# Shaping a nanobody against a DjlA N-terminal domain protein

The target is a co-chaperone DjlA N-terminal domain-containing protein from Alphaproteobacteria, possibly a single domain of it. Its site combines largely nonpolar helical surfaces, several acidic residues and a short loop.

Target sequence: MTRRLAARVKSIWANRERTPMISHHAALIYVMVMVSAADRNMTDAELRMIGEIVSFLPVFRDYDPGLLTRTTASCAEMLDADDGLDRALEAIKAALPPRLRETAYALACDVAAADREPHPEVRRLLELFRHRLDIDRLVAAAIERGAIARFALGPVHA

Starting nanobody: QVQLQESGGGLVQAGGSLRLSCAASGRAFELLTIGWFRQAPGKEREFVATIGRSERNIYYTDSVKGRFTISRDNAKNTVYLQMNSLKPDDTAVYYCAARSILGGLSDDPEKYYYWGQGTQVTVSS

All structures here are computed, and each change in binding reflects a model's assessment of the interface rather than a measurement.

Numbering is sequential along each chain, not by an antibody scheme. Substitutions are always in the binder, whose binding loops are CDR1, CDR2 and CDR3. Each variant is built on the running best, initially the starting nanobody.

## 1. Gly52Ala + Tyr113Arg

Q: Gly52 in CDR2 grazes target Asp80, while Tyr113 in CDR3 rests on target Arg40 and hydrogen-bonds to target Glu121. Does Gly52Ala + Tyr113Arg improve, impair or maintain predicted binding?

A: It likely impairs it greatly. No reliable pose emerges, so contacts cannot explain the loss, and neither substitution can be singled out.

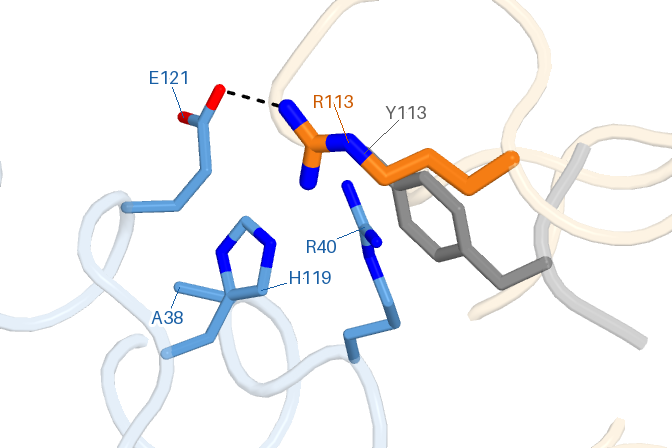
Tyr113Arg, with the old side chain gray, the new one orange, and target Ala38, Arg40, His119 and Glu121 blue. Here and below, any dashes link polar atoms that lie close in one sampled model; some don't hold up in repeat predictions, and the text doesn't count them.

## 2. Asp107Tyr

Q: Asp107 in CDR3 has no lasting target contact. Would Asp107Tyr be expected to raise or lower binding?

A: Neither, most likely. The tyrosine only brushes target Arg4, probably burying too little surface to matter, and is not kept.

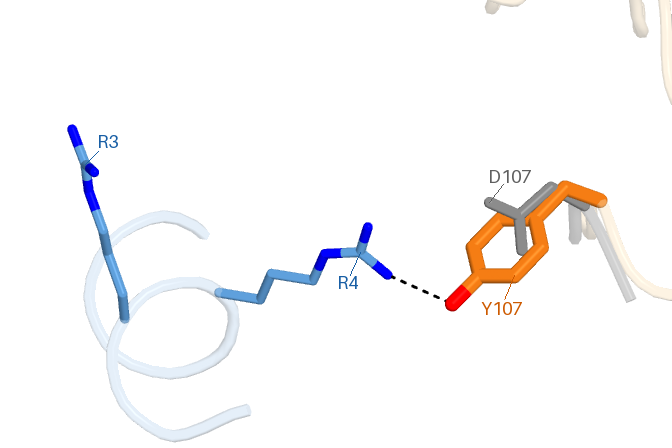
Asp107Tyr with target Arg3 and Arg4.

## 3. Tyr59Phe

Q: Tyr59 in CDR2 just reaches target Arg3. Plainly, does Tyr59Phe help or harm predicted binding?

A: Neither, really. Removing the hydroxyl ends that faint contact, which apparently contributes little. The starting design remains the running best.

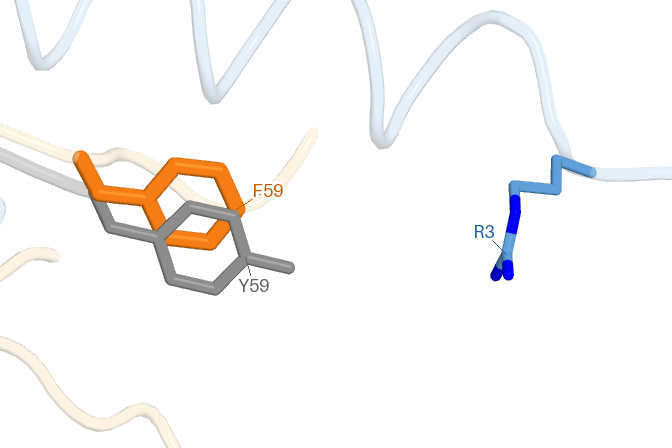
Tyr59Phe with target Arg3.

## 4. Ser100Ala + Tyr114Lys

Q: In CDR3, Ser100 hydrogen-bonds to the target backbone at Ala37, and Tyr114 does so at target Arg40 and Met42. What is your estimate for Ser100Ala + Tyr114Lys: improved, impaired or maintained binding?

A: Impaired, the model predicts, and it finds no dependable pose. Both substitutions remove hydroxyls, so lost hydrogen bonds are a plausible but unconfirmed cause.

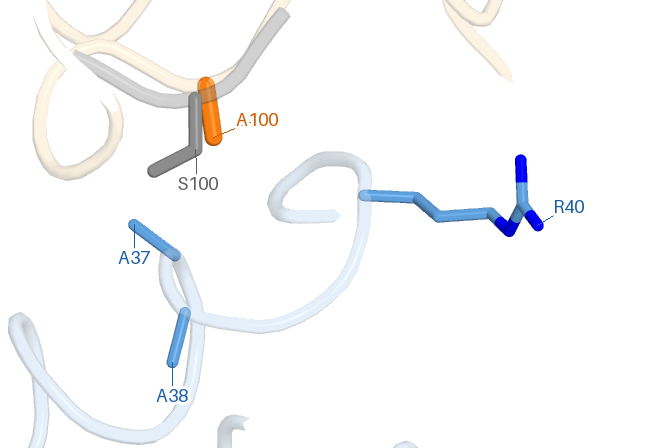
Ser100Ala with target Ala37, Ala38 and Arg40.

## 5. Lys111Glu

Q: Lys111 in CDR3 makes no consistent target contact. Relative to the running best, should Lys111Glu raise or lower predicted binding?

A: Raise it, most likely, and this variant becomes the running best. Glutamate finds no steady partner either, so contacts do not explain the gain. A negative charge may better suit target arginines such as Arg4.

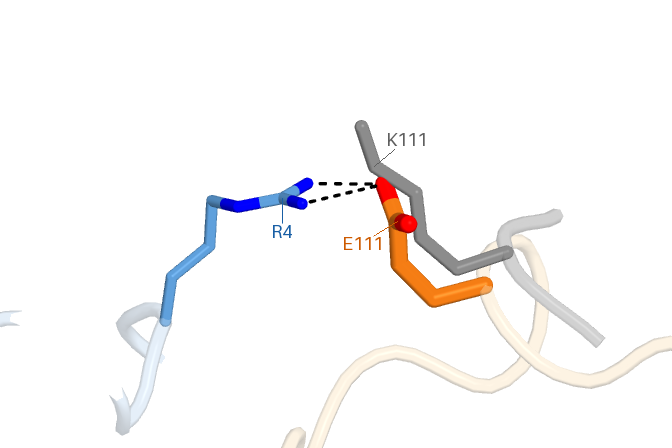
Lys111Glu with target Arg4.

## 6. Arg53Tyr

Q: Arg53 in CDR2 lies against target Ala76, Glu77 and Asp80, with a backbone hydrogen bond to the last. Does Arg53Tyr help or harm modelled binding?

A: It helps, and is carried forward. Tyrosine preserves those contacts. Binder Glu30 and Leu31 now meet target Ala76, while binder Ala28 and Leu31 leave target Met42. The flat ring may fit this helix better and let CDR1 settle toward it.

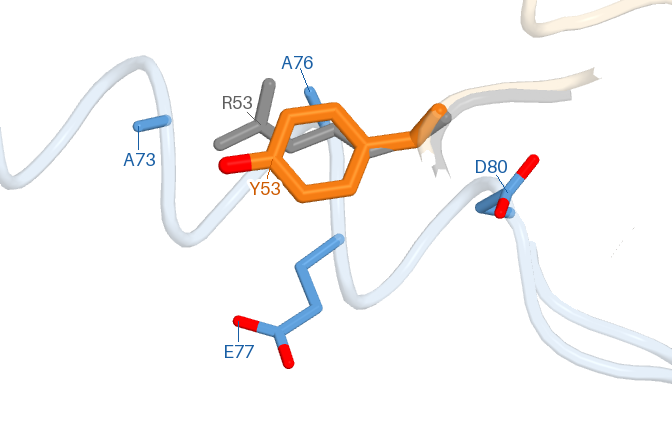
Arg53Tyr with target Ala73, Ala76, Glu77 and Asp80.

## 7. Tyr53Arg + Gly103Leu

Q: Tyr53 covers target Ala76, Glu77 and Asp80, while Gly103 in CDR3 has no regular target partner. Does Tyr53Arg + Gly103Leu improve, impair or maintain predicted binding?

A: It likely impairs it severely. Arginine forms a salt bridge with target Glu77, but CDR1 loses its contacts with target Ala76. Leucine merely skims target Arg40 and Glu121. Undoing the previous gain probably explains part of the loss, and replacing a flexible glycine may add to it.

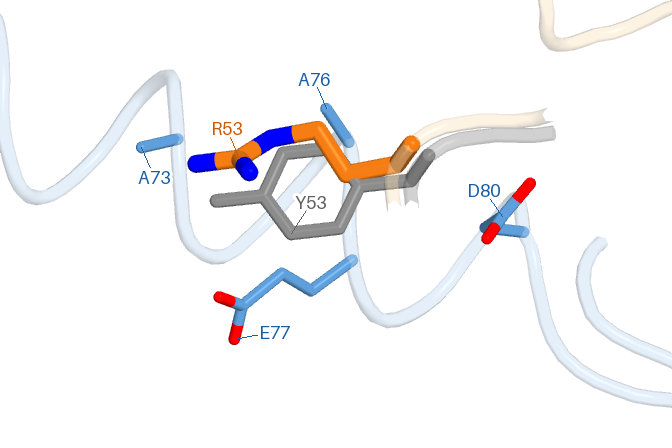
Tyr53Arg with target Ala73, Ala76, Glu77 and Asp80.

## 8. Leu102Ile + Tyr113Phe

Q: Leu102 in CDR3 nestles among target Met34, Ala37, Ala38 and Leu79, and binder Tyr113 leans on target Arg40. Would Leu102Ile + Tyr113Phe be expected to raise or lower binding?

A: Neither; it likely stays about level, and the running best stands. Both replacements keep the same partners, suggesting that similar hydrophobic bulk suffices at 102 and that the hydroxyl at 113 is dispensable.

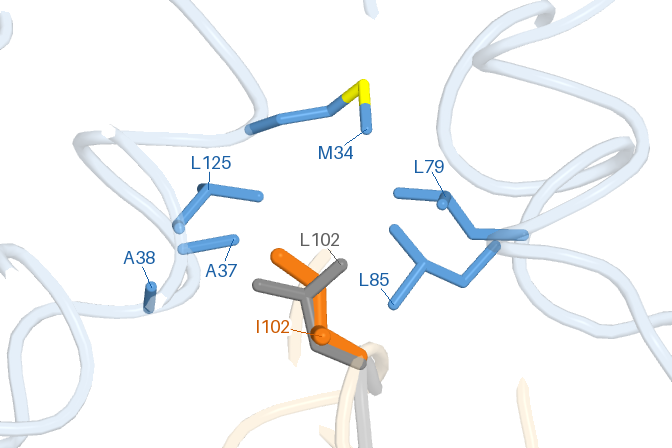
Leu102Ile with target Met34, Ala37, Ala38 and Leu79.

## 9. Gly103Ser + Tyr113Pro

Q: Gly103 has no stable target contact, and Tyr113 lies along target Arg40. Put simply, does Gly103Ser + Tyr113Pro help or harm predicted binding?

A: It harms. Serine grazes target Arg4 and proline still meets target Arg40, but binder Tyr114 loses its hydrogen bond to the backbone of target Met42. Proline's rigidity may displace its neighbour, though the serine could also contribute.

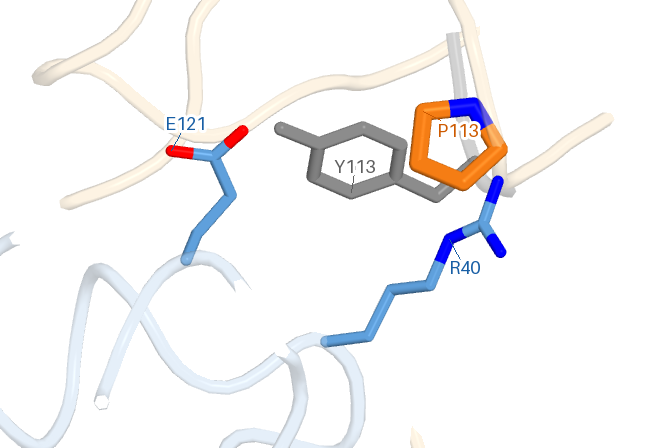
Tyr113Pro with target Arg40 and Glu121.

## 10. Arg99Met

Q: Arg99 in CDR3 does not steadily engage the target. Would you estimate that Arg99Met improves, impairs or maintains binding?

A: It is predicted to maintain it, and is not kept. Methionine also stays out of contact, so the charge here seems to matter little.

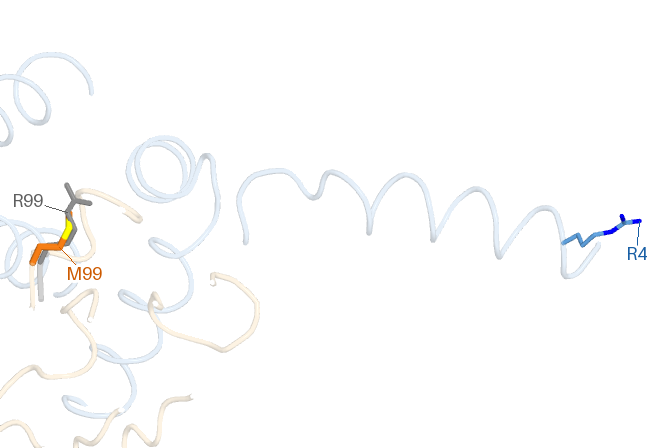
Arg99Met with target Arg4.

## 11. Ala28Leu + Thr33Val

Q: In CDR1, Ala28 scarcely reaches target Leu47, and binder Thr33 has no persistent target contact. Should Ala28Leu + Thr33Val raise or lower computed binding?

A: Raise it, most likely, and both substitutions are kept. Leucine settles against target Met42 and Leu47, valine remains out of contact, and binder Tyr114 gains packing against target Arg40. Covering that hydrophobic patch is a reasonable explanation, although the two effects are not separated.

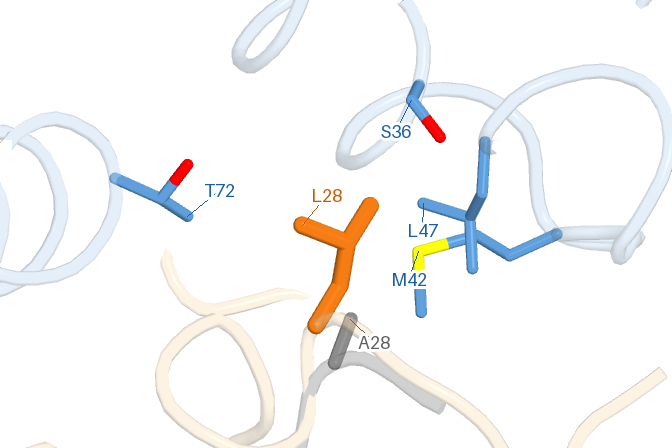
Ala28Leu with target Ser36, Met42, Leu47 and Thr72.

## 12. Leu102Ala

Q: Leu102 sits against target Ala37, Ala38 and Leu79. Does Leu102Ala help or harm predicted binding?

A: It harms it greatly, and the model cannot place the binder with confidence. Since the variant with isoleucine holds level, alanine is probably too small to fill this hydrophobic hollow.

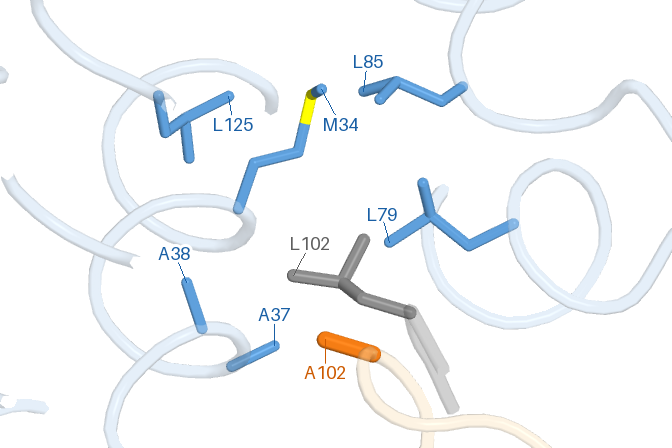
Leu102Ala with target Met34, Ala37, Ala38 and Leu79.

## 13. Leu28Arg + Gly52Thr

Q: Leu28 covers target Met42 and Leu47, while binder Gly52 lightly touches target Asp80. Does Leu28Arg + Gly52Thr improve, impair or maintain modelled binding?

A: It likely impairs it sharply. Arginine keeps leucine's partners and hydrogen-bonds to target Ser36, and threonine bonds to target Asp80. However, binder Tyr53 loses its hold on that aspartate, and binder Leu32 leaves target Met42. Charge on a nonpolar patch, crowding in CDR2, or both may outweigh the new bonds.

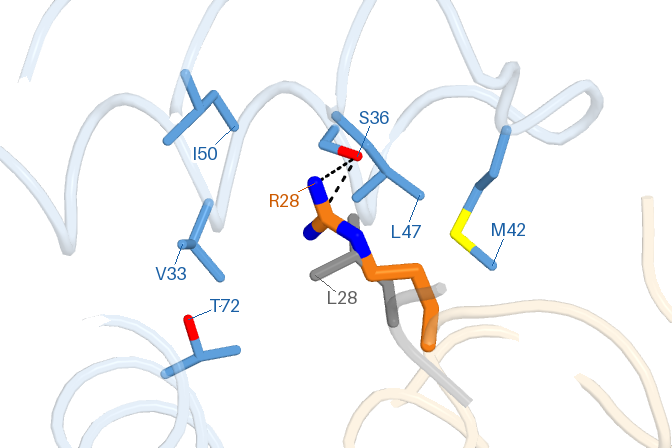
Leu28Arg with target Ser36, Met42 and Leu47.

## 14. Leu31Phe + Ile58Thr

Q: Leu31 in CDR1 touches target Val33, Ala37 and Ala76, while Ile58 in CDR2 has no steady target partner. Would Leu31Phe + Ile58Thr be expected to raise or lower binding?

A: Raise it, most likely, giving a new running best. Phenylalanine keeps those contacts and adds target Thr72, Cys75 and Leu79, although binder Tyr114 loses its bond to target Met42. Threonine stays out of contact. The broader ring plausibly bridges the helices better, but it is not tested alone.

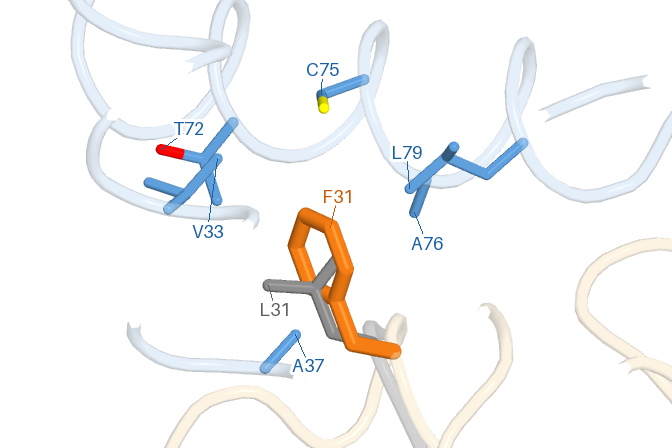
Leu31Phe with target Val33, Ala37, Thr72, Cys75, Ala76 and Leu79.

## 15. Ser100Lys

Q: Ser100 hydrogen-bonds to the backbone of target Ala37. Plainly, does Ser100Lys help or harm predicted binding?

A: It harms it badly. Lysine stretches across target Ala37, Asp39 and Arg40, trading the original bond for one to the Asp39 backbone. Binder Tyr113 also gains a bond to target Arg40. Despite these additions, a small hydroxyl seems to fit better than a long, positive chain beside an arginine.

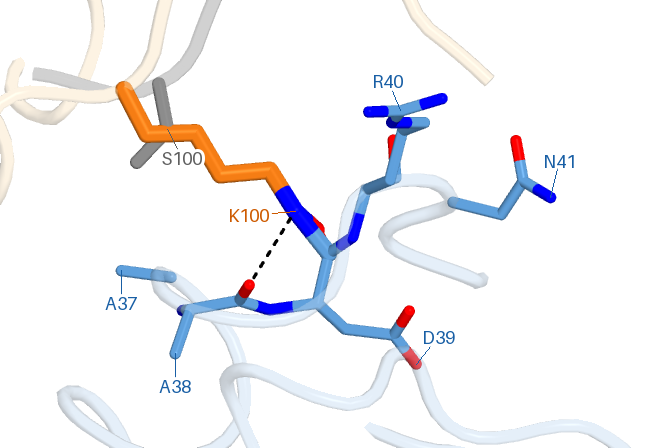
Ser100Lys with target Ala37, Asp39 and Arg40.

## 16. Ile101Trp

Q: Ile101 in CDR3 rests on target Leu79 and Asp80. Does Ile101Trp improve, impair or maintain computed binding?

A: It likely impairs it. Tryptophan reaches target Met34, Ala37, Ala38, Leu79, Leu85 and Leu125, and hydrogen-bonds to the Met34 backbone. Yet binder Ser100 loses its bond to target Ala37, and binder Leu102 loses its packing there. The ring appears to compete for space its neighbours already use well.

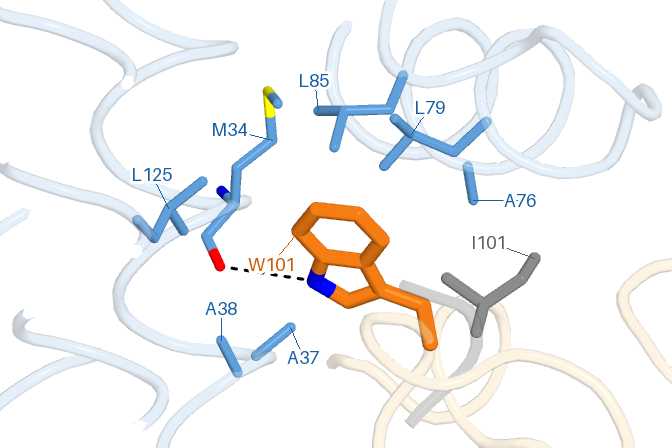
Ile101Trp with target Met34, Ala37, Leu79, Leu85 and Leu125.

## 17. Gly52His

Q: Gly52 makes only glancing contact with target Asp80. Relative to the running best, should Gly52His raise or lower predicted binding?

A: Lower it, most likely by a wide margin. Histidine and binder Ser54 gain hydrogen bonds to target Asp80, but that aspartate loses its backbone bond from Ser54 and its packing with binder Asn57 and Ile101. The variants carrying alanine or threonine here also fare far worse, suggesting there is little room for any side chain.

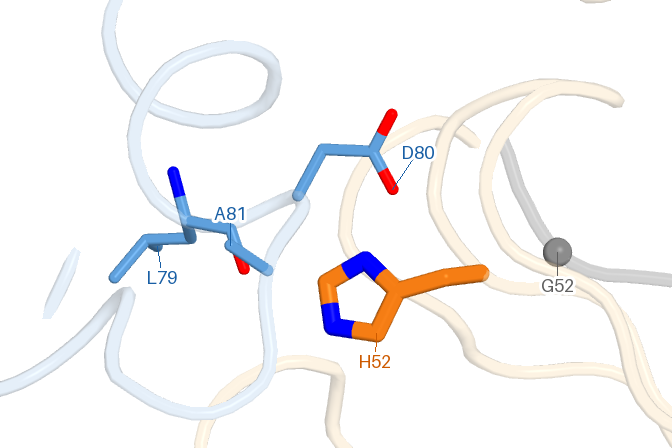
Gly52His with target Leu79, Asp80 and Ala81.

## 18. Leu28Ala + Thr58Ile

Q: Leu28 now contacts target Ser36, Met42 and Leu47, while binder Thr58 has no regular target contact. Does Leu28Ala + Thr58Ile help or harm predicted binding?

A: It harms. Neither restored residue steadily touches the target. Uncovering the hydrophobic patch is the likelier cause, consistent with variant 11, though position 58 may play a part.

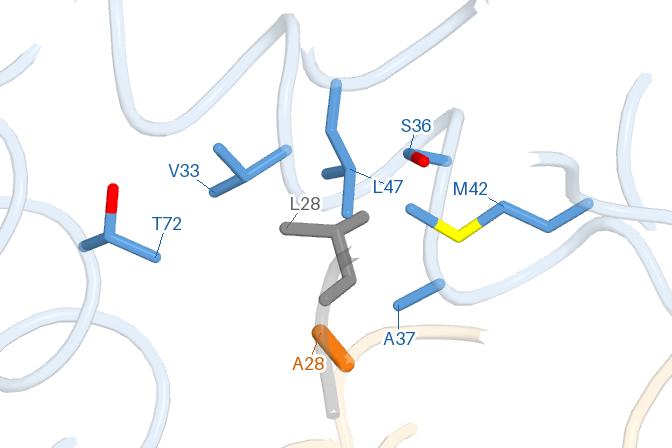
Leu28Ala with target Ser36, Met42 and Leu47.

## The best design and what the target wants

Variant 14 is the overall best, carrying Ala28Leu + Leu31Phe + Thr33Val + Arg53Tyr + Ile58Thr + Lys111Glu. Its predicted binding is far better than the starting nanobody's, and its interface is confidently modelled.

Final sequence: QVQLQESGGGLVQAGGSLRLSCAASGRLFEFLVIGWFRQAPGKEREFVATIGYSERNTYYTDSVKGRFTISRDNAKNTVYLQMNSLKPDDTAVYYCAARSILGGLSDDPEEYYYWGQGTQVTVSS

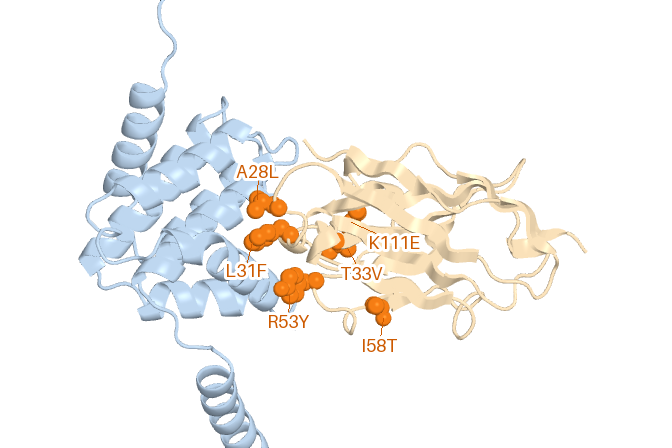
The whole final complex, with the target pale blue, the binder pale orange and side chains that differ from the start as orange spheres.

In CDR1, the predictions favor substantial hydrophobic side chains: leucine at 28 over target Met42 and Leu47, and phenylalanine at 31 spanning target Val33 to Leu79. Each arrives with a second substitution, so its individual benefit is inferred.

In CDR2, they favor tyrosine at 53 along target Ala76, Glu77 and Asp80. Glycine at 52 appears to leave room for binder Tyr53, Ser54 and Asn57 to hydrogen-bond to that aspartate.

In CDR3, they favor a small, polar serine at 100, isoleucine over tryptophan at 101, and leucine or isoleucine at 102. Aromatic rings at 113 and 114 appear to suit target Arg40, and glutamate outperforms lysine at 111 without steady contact.

The predictions argue against enlarging binder position 52, shrinking 102 or putting lysine at 100, and less certainly against arginine at 28 or proline at 113. Added contacts tend not to pay when they disturb the existing hold on target Ala37 and Asp80.